Side-chain substitutions in a minibinder against a phage head-tail connector protein

The target was the phage gp6-like head-tail connector protein from Stutzerimonas: MITVTEAKQHLRVMHALEDGLIQLYLDAATRHVEEYLGDDLPDPMPEPIQAAVLLLTADLYINRERQADRILYEGTAYTLLLAPYRSMAVL

The starting design was an 82-residue minibinder: MKKYTFKELMVIFANMQPAHRIAKEEFAKKDKEYEEAGGKFYNEYFLAKLNVEIIERAMAQHIERMKEVDAEERAAAATGLN

Predicted starting complex, target first:
Amino acid sequence: MITVTEAKQHLRVMHALEDGLIQLYLDAATRHVEEYLGDDLPDPMPEPIQAAVLLLTADLYINRERQADRILYEGTAYTLLLAPYRSMAVL
Amino acid sequence: MKKYTFKELMVIFANMQPAHRIAKEEFAKKDKEYEEAGGKFYNEYFLAKLNVEIIERAMAQHIERMKEVDAEERAAAATGLN
């Protein structure tokens, strides 16, 4: 599982003022990836899956003032990172 | 706990490479747009930059895992533990 401290390192956030909010985005991103894969995330979480969770967390955080106006980004990089973990691709 | 073989990690890495290339292309595009717009679209530029950094860190960590698993499999083959 990715901690708020780890997420903040990637987001370059140096203060604690938004820790609760970042945790919320991290939880939402984690659940979104679980739904995309159709299963619980592997434990420990593989690096490509961590990257995918962080991509979504970054999108939510950077665009936090406009969330109601946006569709969550699932770009080609995101799907490529996760493709081997959608069961049949990882053998 | 799921344990991935070296071959499986190679397949996973093969998908990380085009993900990295695409993120870098998107960053180059957003960087150019940011520069041309005199600093407008900072959020798009910064997000694209973060995406490249996130993927690069994950690739570096994945490569280290591949080295570890490769060494483990070679050692097991030498002792007949596979």

The site was largely helical. Binder helix 1 lay against target Pro48 and the stretch from Thr76 to Tyr85. Helix 2 crossed a hydrophobic surface formed by target Ala51, Leu54, Leu55, Ala58 and Ile62, with salt bridges from binder Glu53 to target Arg12 and from binder Arg65 to target Glu47. All structures and outcomes here were computed, and none was measured in an experiment. Each mutant was made from the best design so far and compared with it.

The first mutant, Ile54→Ser, changed a helix 2 residue that rested against target Ala51, Leu54 and Leu55. It was expected to reduce affinity greatly, and the starting design was retained. The mutant could not be placed on the target with confidence. A small, polar serine probably could not cover the hydrophobic patch beneath the isoleucine.

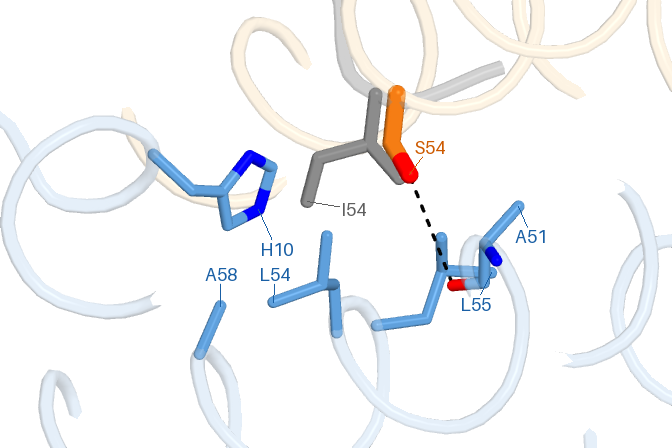
Ile54→Ser beside target Ala51, Leu54 and Leu55, with the old side chain in gray, the new one in orange and target residues in blue. Here and below, any dashes link polar atoms that lie close in one sampled model; the text counts only contacts that most of the models share.

One turn away, Leu50→Val shortened a side chain that touched target Leu11, Arg12 and Ile62. This was expected to enhance affinity, and the mutant became the best design so far. Valine lay against target His10 instead, suggesting that a compact hydrophobic group let this part of the helix settle more comfortably.

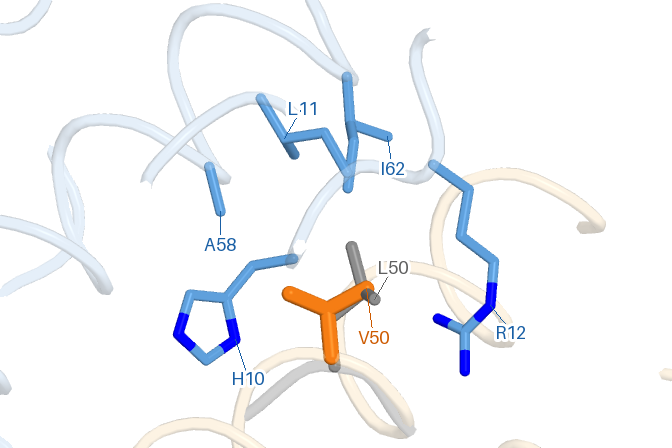
Leu50→Val among target His10, Leu11, Arg12 and Ile62.

In helix 1, Asn15→Val replaced a residue lying against target Pro84. Predicted affinity was essentially unchanged, so asparagine stayed. Valine met the same proline, a contact that apparently did not depend on a polar side chain.

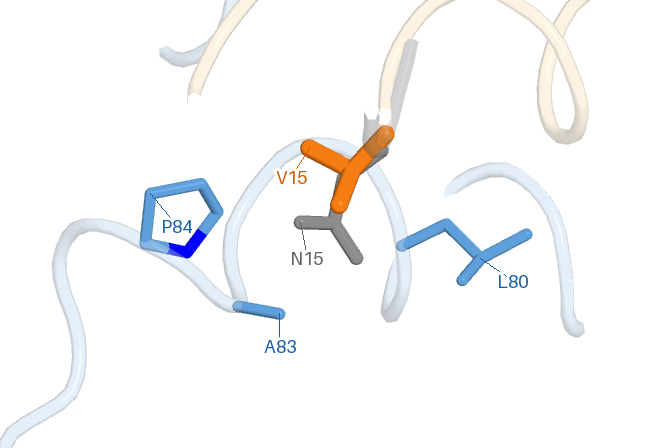
Asn15→Val near target Leu80, Ala83 and Pro84.

Ala19→Met lengthened a helix 1 residue whose methyl group sat among target Ala77, Leu80 and Leu81. The substitution was expected to reduce affinity sharply and was set aside. Methionine kept those neighbours, and binder Ile55 now reached target Leu55, but binder Ile22 lost target Thr76. The extra bulk probably propped apart two closely fitted helices.

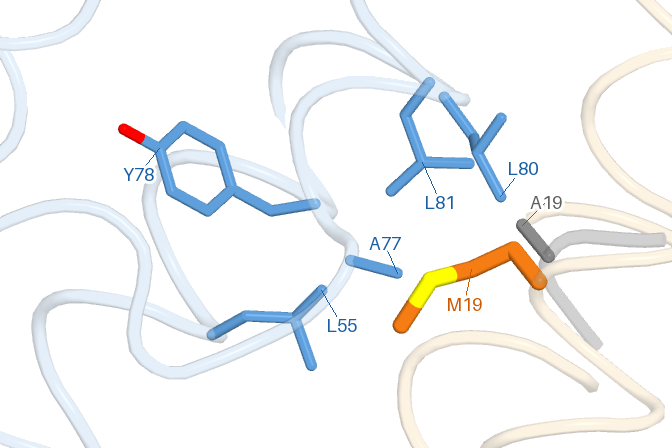
Ala19→Met with target Ala77, Leu80 and Leu81.

Ile12→Val trimmed a helix 1 side chain that contacted target Pro48, Pro84, Tyr85 and Met88. Affinity was expected to stay about the same, and the change was not kept. Valine gave up Met88 while holding the others, so that contact seemed to contribute little.

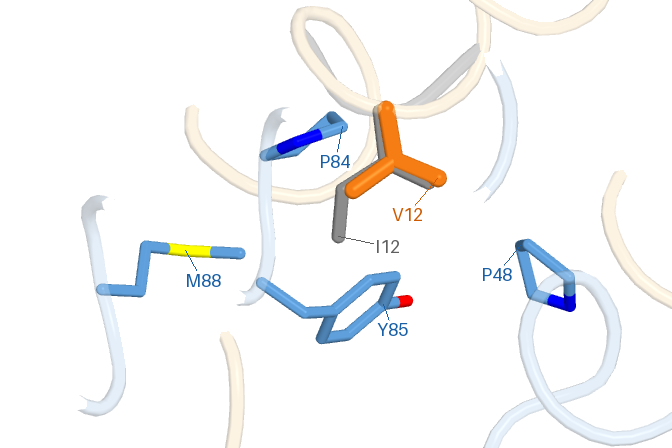
Ile12→Val among target Pro48, Pro84, Tyr85 and Met88.

The next mutant combined Leu47→Lys and Val50→Ile in helix 2. Leu47 had rested on target Ala58, Asp59 and Ile62, and Val50 on target His10. Together they were expected to reduce affinity, and neither was adopted. Lysine kept the leucine's partners, isoleucine met target Ala58 and Ile62, and binder Asn43 lost its hydrogen bond to the backbone of target Ile62. The cost could have come from partly burying a charge that formed no salt bridge with target Asp59, from added bulk at position 50, or from both.

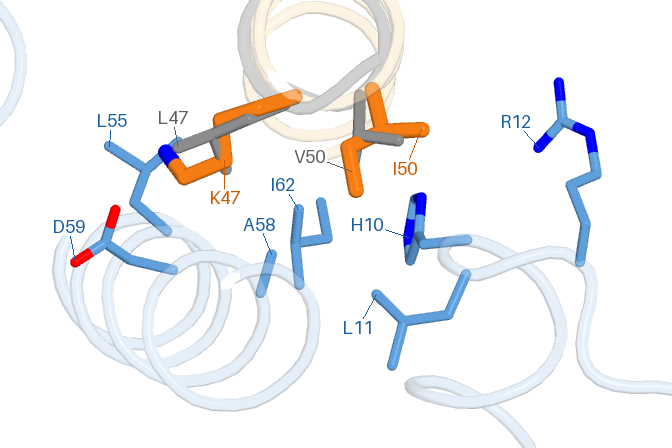
Leu47→Lys and Val50→Ile with target His10, Ala58, Asp59 and Ile62.

Ile12→Met put a flexible, unbranched chain where isoleucine touched target Pro48, Pro84, Tyr85 and Met88. No real change in affinity was predicted, and isoleucine remained. Methionine held only Tyr85, while binder His62 gained a contact with target Glu47. Either that gain compensated, or the isoleucine's wider contacts were worth little.

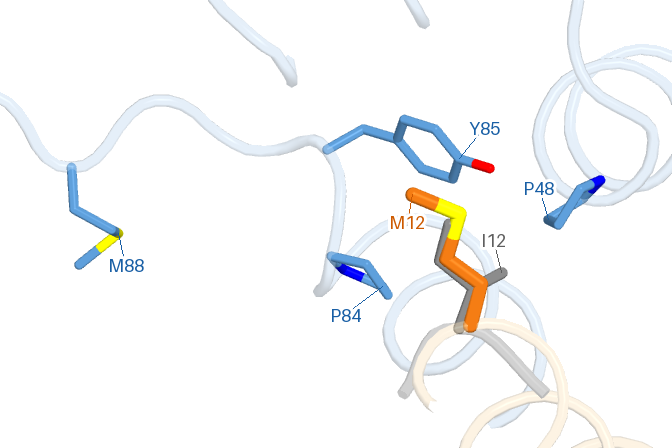
Ile12→Met beside target Pro48, Pro84, Tyr85 and Met88.

Asn15→Tyr introduced an aromatic ring where asparagine met target Pro84. It was expected to leave affinity much as it was, and was not carried forward. Tyrosine spread across target Leu80, Ala83 and Pro84. The position seemed to have room for a ring but to gain little from covering more surface.

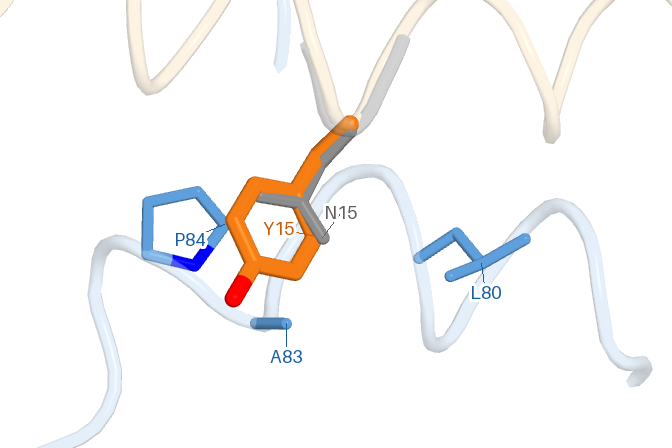
Asn15→Tyr alongside target Leu80, Ala83 and Pro84.

Val50→Asn exchanged the valine on target His10 for a polar residue of similar size. This mutant was expected to reduce affinity, so valine stayed. Asparagine only grazed target His10, Leu11, Ala58 and Ile62, and binder Phe46 lost its contact with target Arg12. Small size alone was apparently insufficient, perhaps because an amide shed water here without finding a hydrogen-bond partner.

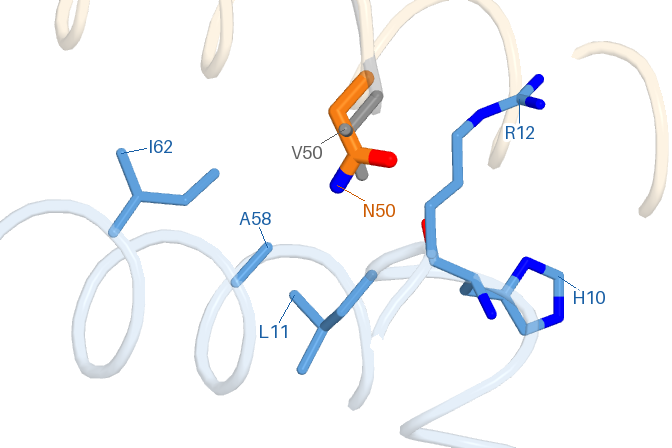
Val50→Asn among target His10, Leu11, Ala58 and Ile62.

Met1→Ser and Lys49→Leu came together. Met1, in the binder's N-terminal loop, had touched target Asp43 and Pro44, while Lys49 in helix 2 held its positive charge near target Arg12. The pair was expected to enhance affinity, and both entered the best design so far. Serine formed a hydrogen bond to the backbone of target Asp43, and leucine merely brushed Arg12. The new bond and the relief of charge repulsion were both plausible causes, but neither substitution was tested alone.

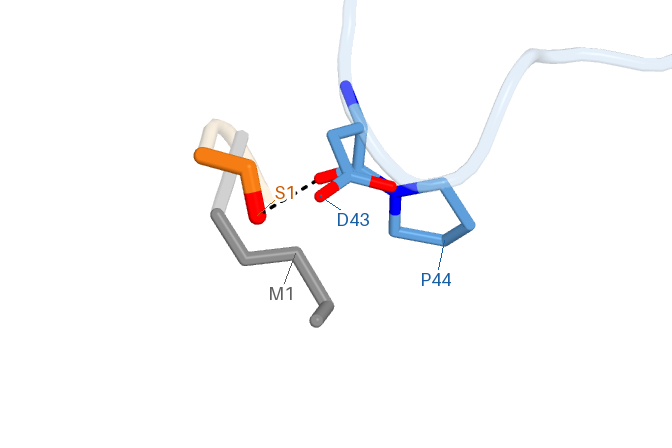
Met1→Ser next to target Asp43 and Pro44.

Another pair in helix 2 was Ile54→Trp and Gln61→Asn. Ile54 sat against target His10, Ala51, Leu54 and Leu55, and Gln61 against target Glu47. A large reduction in affinity was expected, and both were dropped. No reliable bound arrangement emerged, so the new contacts could not be read. Tryptophan may well have been too large for the isoleucine's space, although the shorter residue at position 61 could also have contributed.

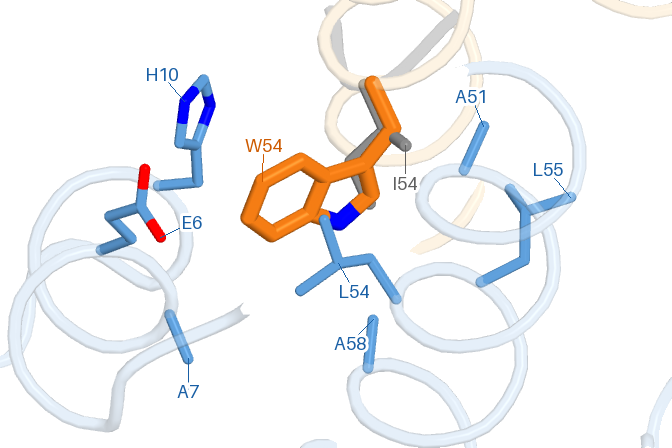
Ile54→Trp with target His10, Ala51, Leu54 and Leu55.

Pro18→Leu replaced a proline within helix 1 that leaned on target Leu80. It was expected to enhance affinity and was carried forward. Leucine kept that contact, and binder Asn15 gained a hydrogen bond to the Leu80 backbone, though binder Ile55 lost touch with target Leu81. Proline lacks the amide hydrogen needed for helical hydrogen bonding, so leucine may have allowed a more regular helix while still offering a hydrophobic partner.

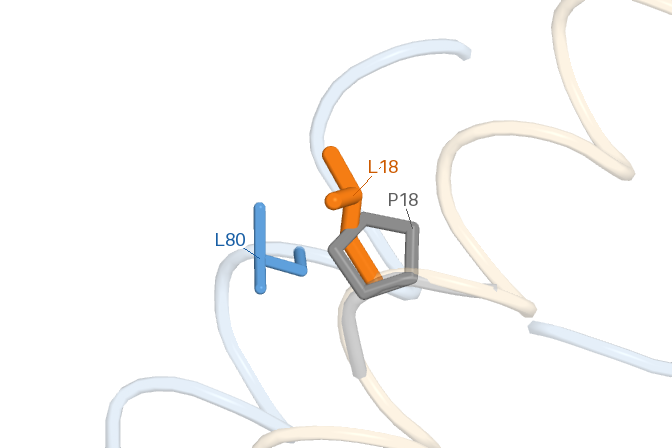
Pro18→Leu beside target Leu80.

Ile54→Met removed the branch from the side chain seated on target His10, Ala51, Leu54 and Leu55. This was expected to reduce affinity severely, and isoleucine was retained. Methionine missed Ala51 while keeping the rest, and the hydrogen bond from binder Asn15 to target Leu80 disappeared. Since methionine is also hydrophobic, the patch seemed to need the shape of isoleucine as well as its nonpolar character.

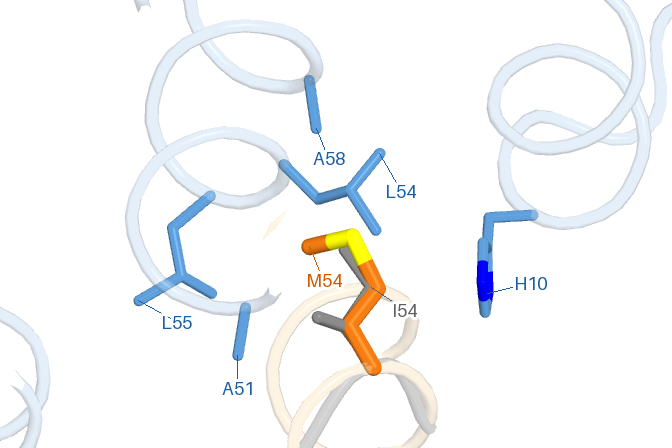
Ile54→Met among target His10, Ala51, Leu54 and Leu55.

Ile12→Ala left just a methyl group where isoleucine had reached target Pro48, Pro84, Tyr85 and Met88. Enhanced affinity was expected, making this the best design so far. Alanine touched only Tyr85, but binder Tyr4 gained target Pro46, and binder His62 gained target Glu47 and Pro48. Removing more bulk than valine had may have let other parts of the binder draw closer.

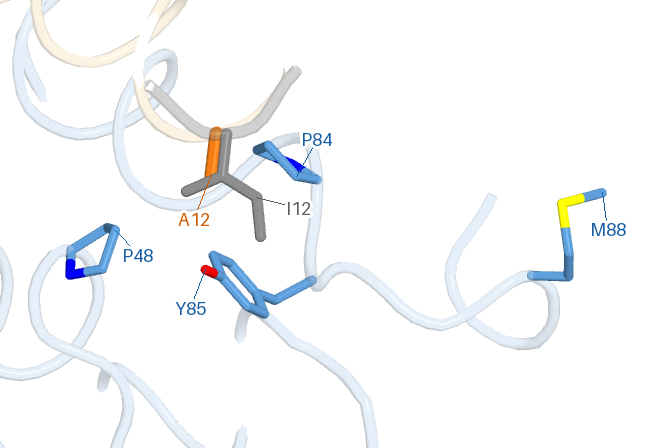
Ile12→Ala near target Pro48, Pro84, Tyr85 and Met88.

Ala12→Tyr and Asn51→Tyr added a ring to each helix, where Ala12 had touched target Tyr85 and Asn51 target Leu55. The combination was expected to reduce affinity and was discarded. Tyr12 contacted target Pro84 and Tyr85, Tyr51 stayed on Leu55, and binder Phe46 picked up target Leu11. These added contacts did not explain the loss, which could not be assigned to either ring.

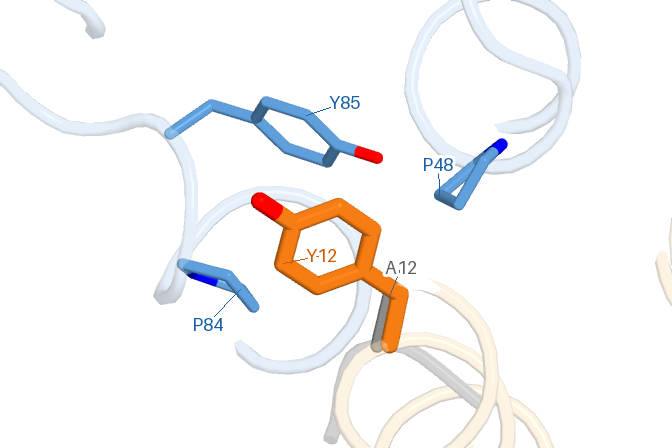
Ala12→Tyr with target Pro48, Pro84 and Tyr85.

Val69→Ala altered a residue far along helix 2 that had no consistent contact with the target. Predicted affinity hardly moved, and valine stayed. Alanine likewise found no lasting partner, as suited a position outside the interface. Elsewhere, binder Ala12 gained target Pro84 and binder His62 lost target Glu47.

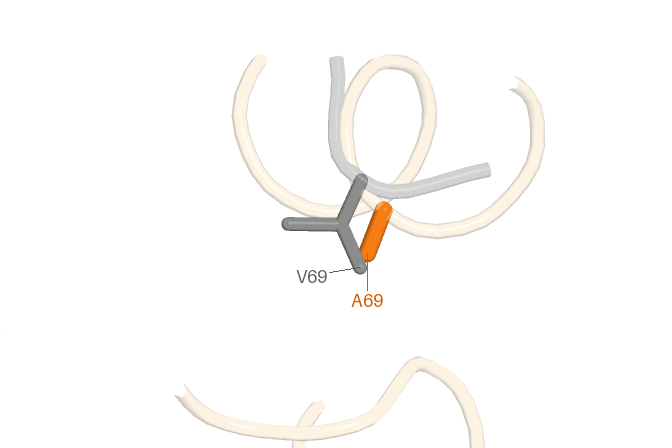
Val69→Ala, with no target residue near enough to be drawn.

Ala19→Leu placed a bulky, branched side chain where alanine nestled among target Ala77, Leu80 and Leu81. It was expected to reduce affinity greatly, so alanine remained. Leucine touched the same residues, but contacts gave way along helix 1: binder Asn15 lost target Pro84, binder Met16 lost target Leu81, and binder Ile22 lost target Thr76. Like methionine, it probably acted as a wedge.

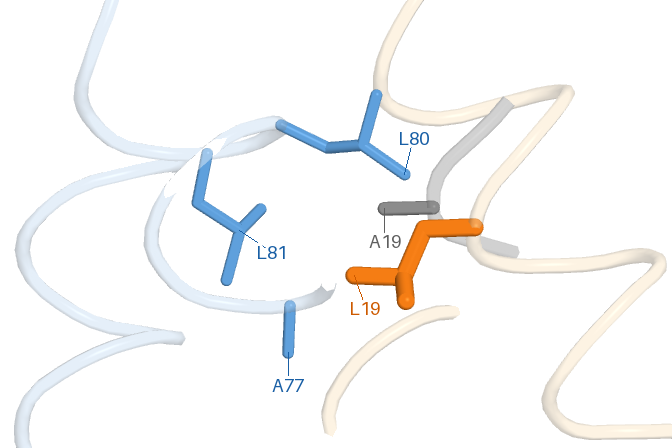
Ala19→Leu beside target Ala77, Leu80 and Leu81.

The best design overall carried Met1→Ser, Ile12→Ala, Pro18→Leu, Lys49→Leu and Leu50→Val. Its interface was modelled with confidence, and together the substitutions were expected to enhance affinity greatly over the start.

Its sequence was: SKKYTFKELMVAFANMQLAHRIAKEEFAKKDKEYEEAGGKFYNEYFLALVNVEIIERAMAQHIERMKEVDAEERAAAATGLN

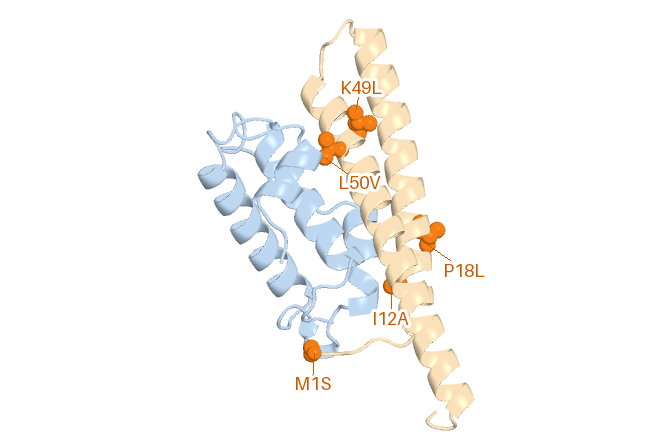
The whole final complex, with the target in pale blue, the binder in pale orange and side chains that differ from the start as orange spheres.

Against this target, the predictions favored two closely fitted binder helices with hydrophobic side chains of the appropriate size. The most sensitive positions tested were Ile54, on target His10, Ala51, Leu54 and Leu55, and Ala19, against target Ala77, Leu80 and Leu81. Around them, the preferred binder residues were a compact valine at 50, alanine at 12 and leucine over proline at 18. Serine at 1 and an uncharged leucine at 49, near target Arg12, were favored as a pair. Binder Met16, Ile22, Asn43, Phe46 and Glu53 also lined the interface but were never varied, while positions 15 and 69 tolerated what was tried.

The predictions argued against bulk at binder position 19, serine or methionine at 54 and a polar amide at 50. They also disfavored Lys47 with Ile50, Trp54 with Asn61, and tyrosines at both 12 and 51, though only as pairs. Throughout, a side chain that fitted its space tended to fare better in the predictions than one that simply reached more of the target.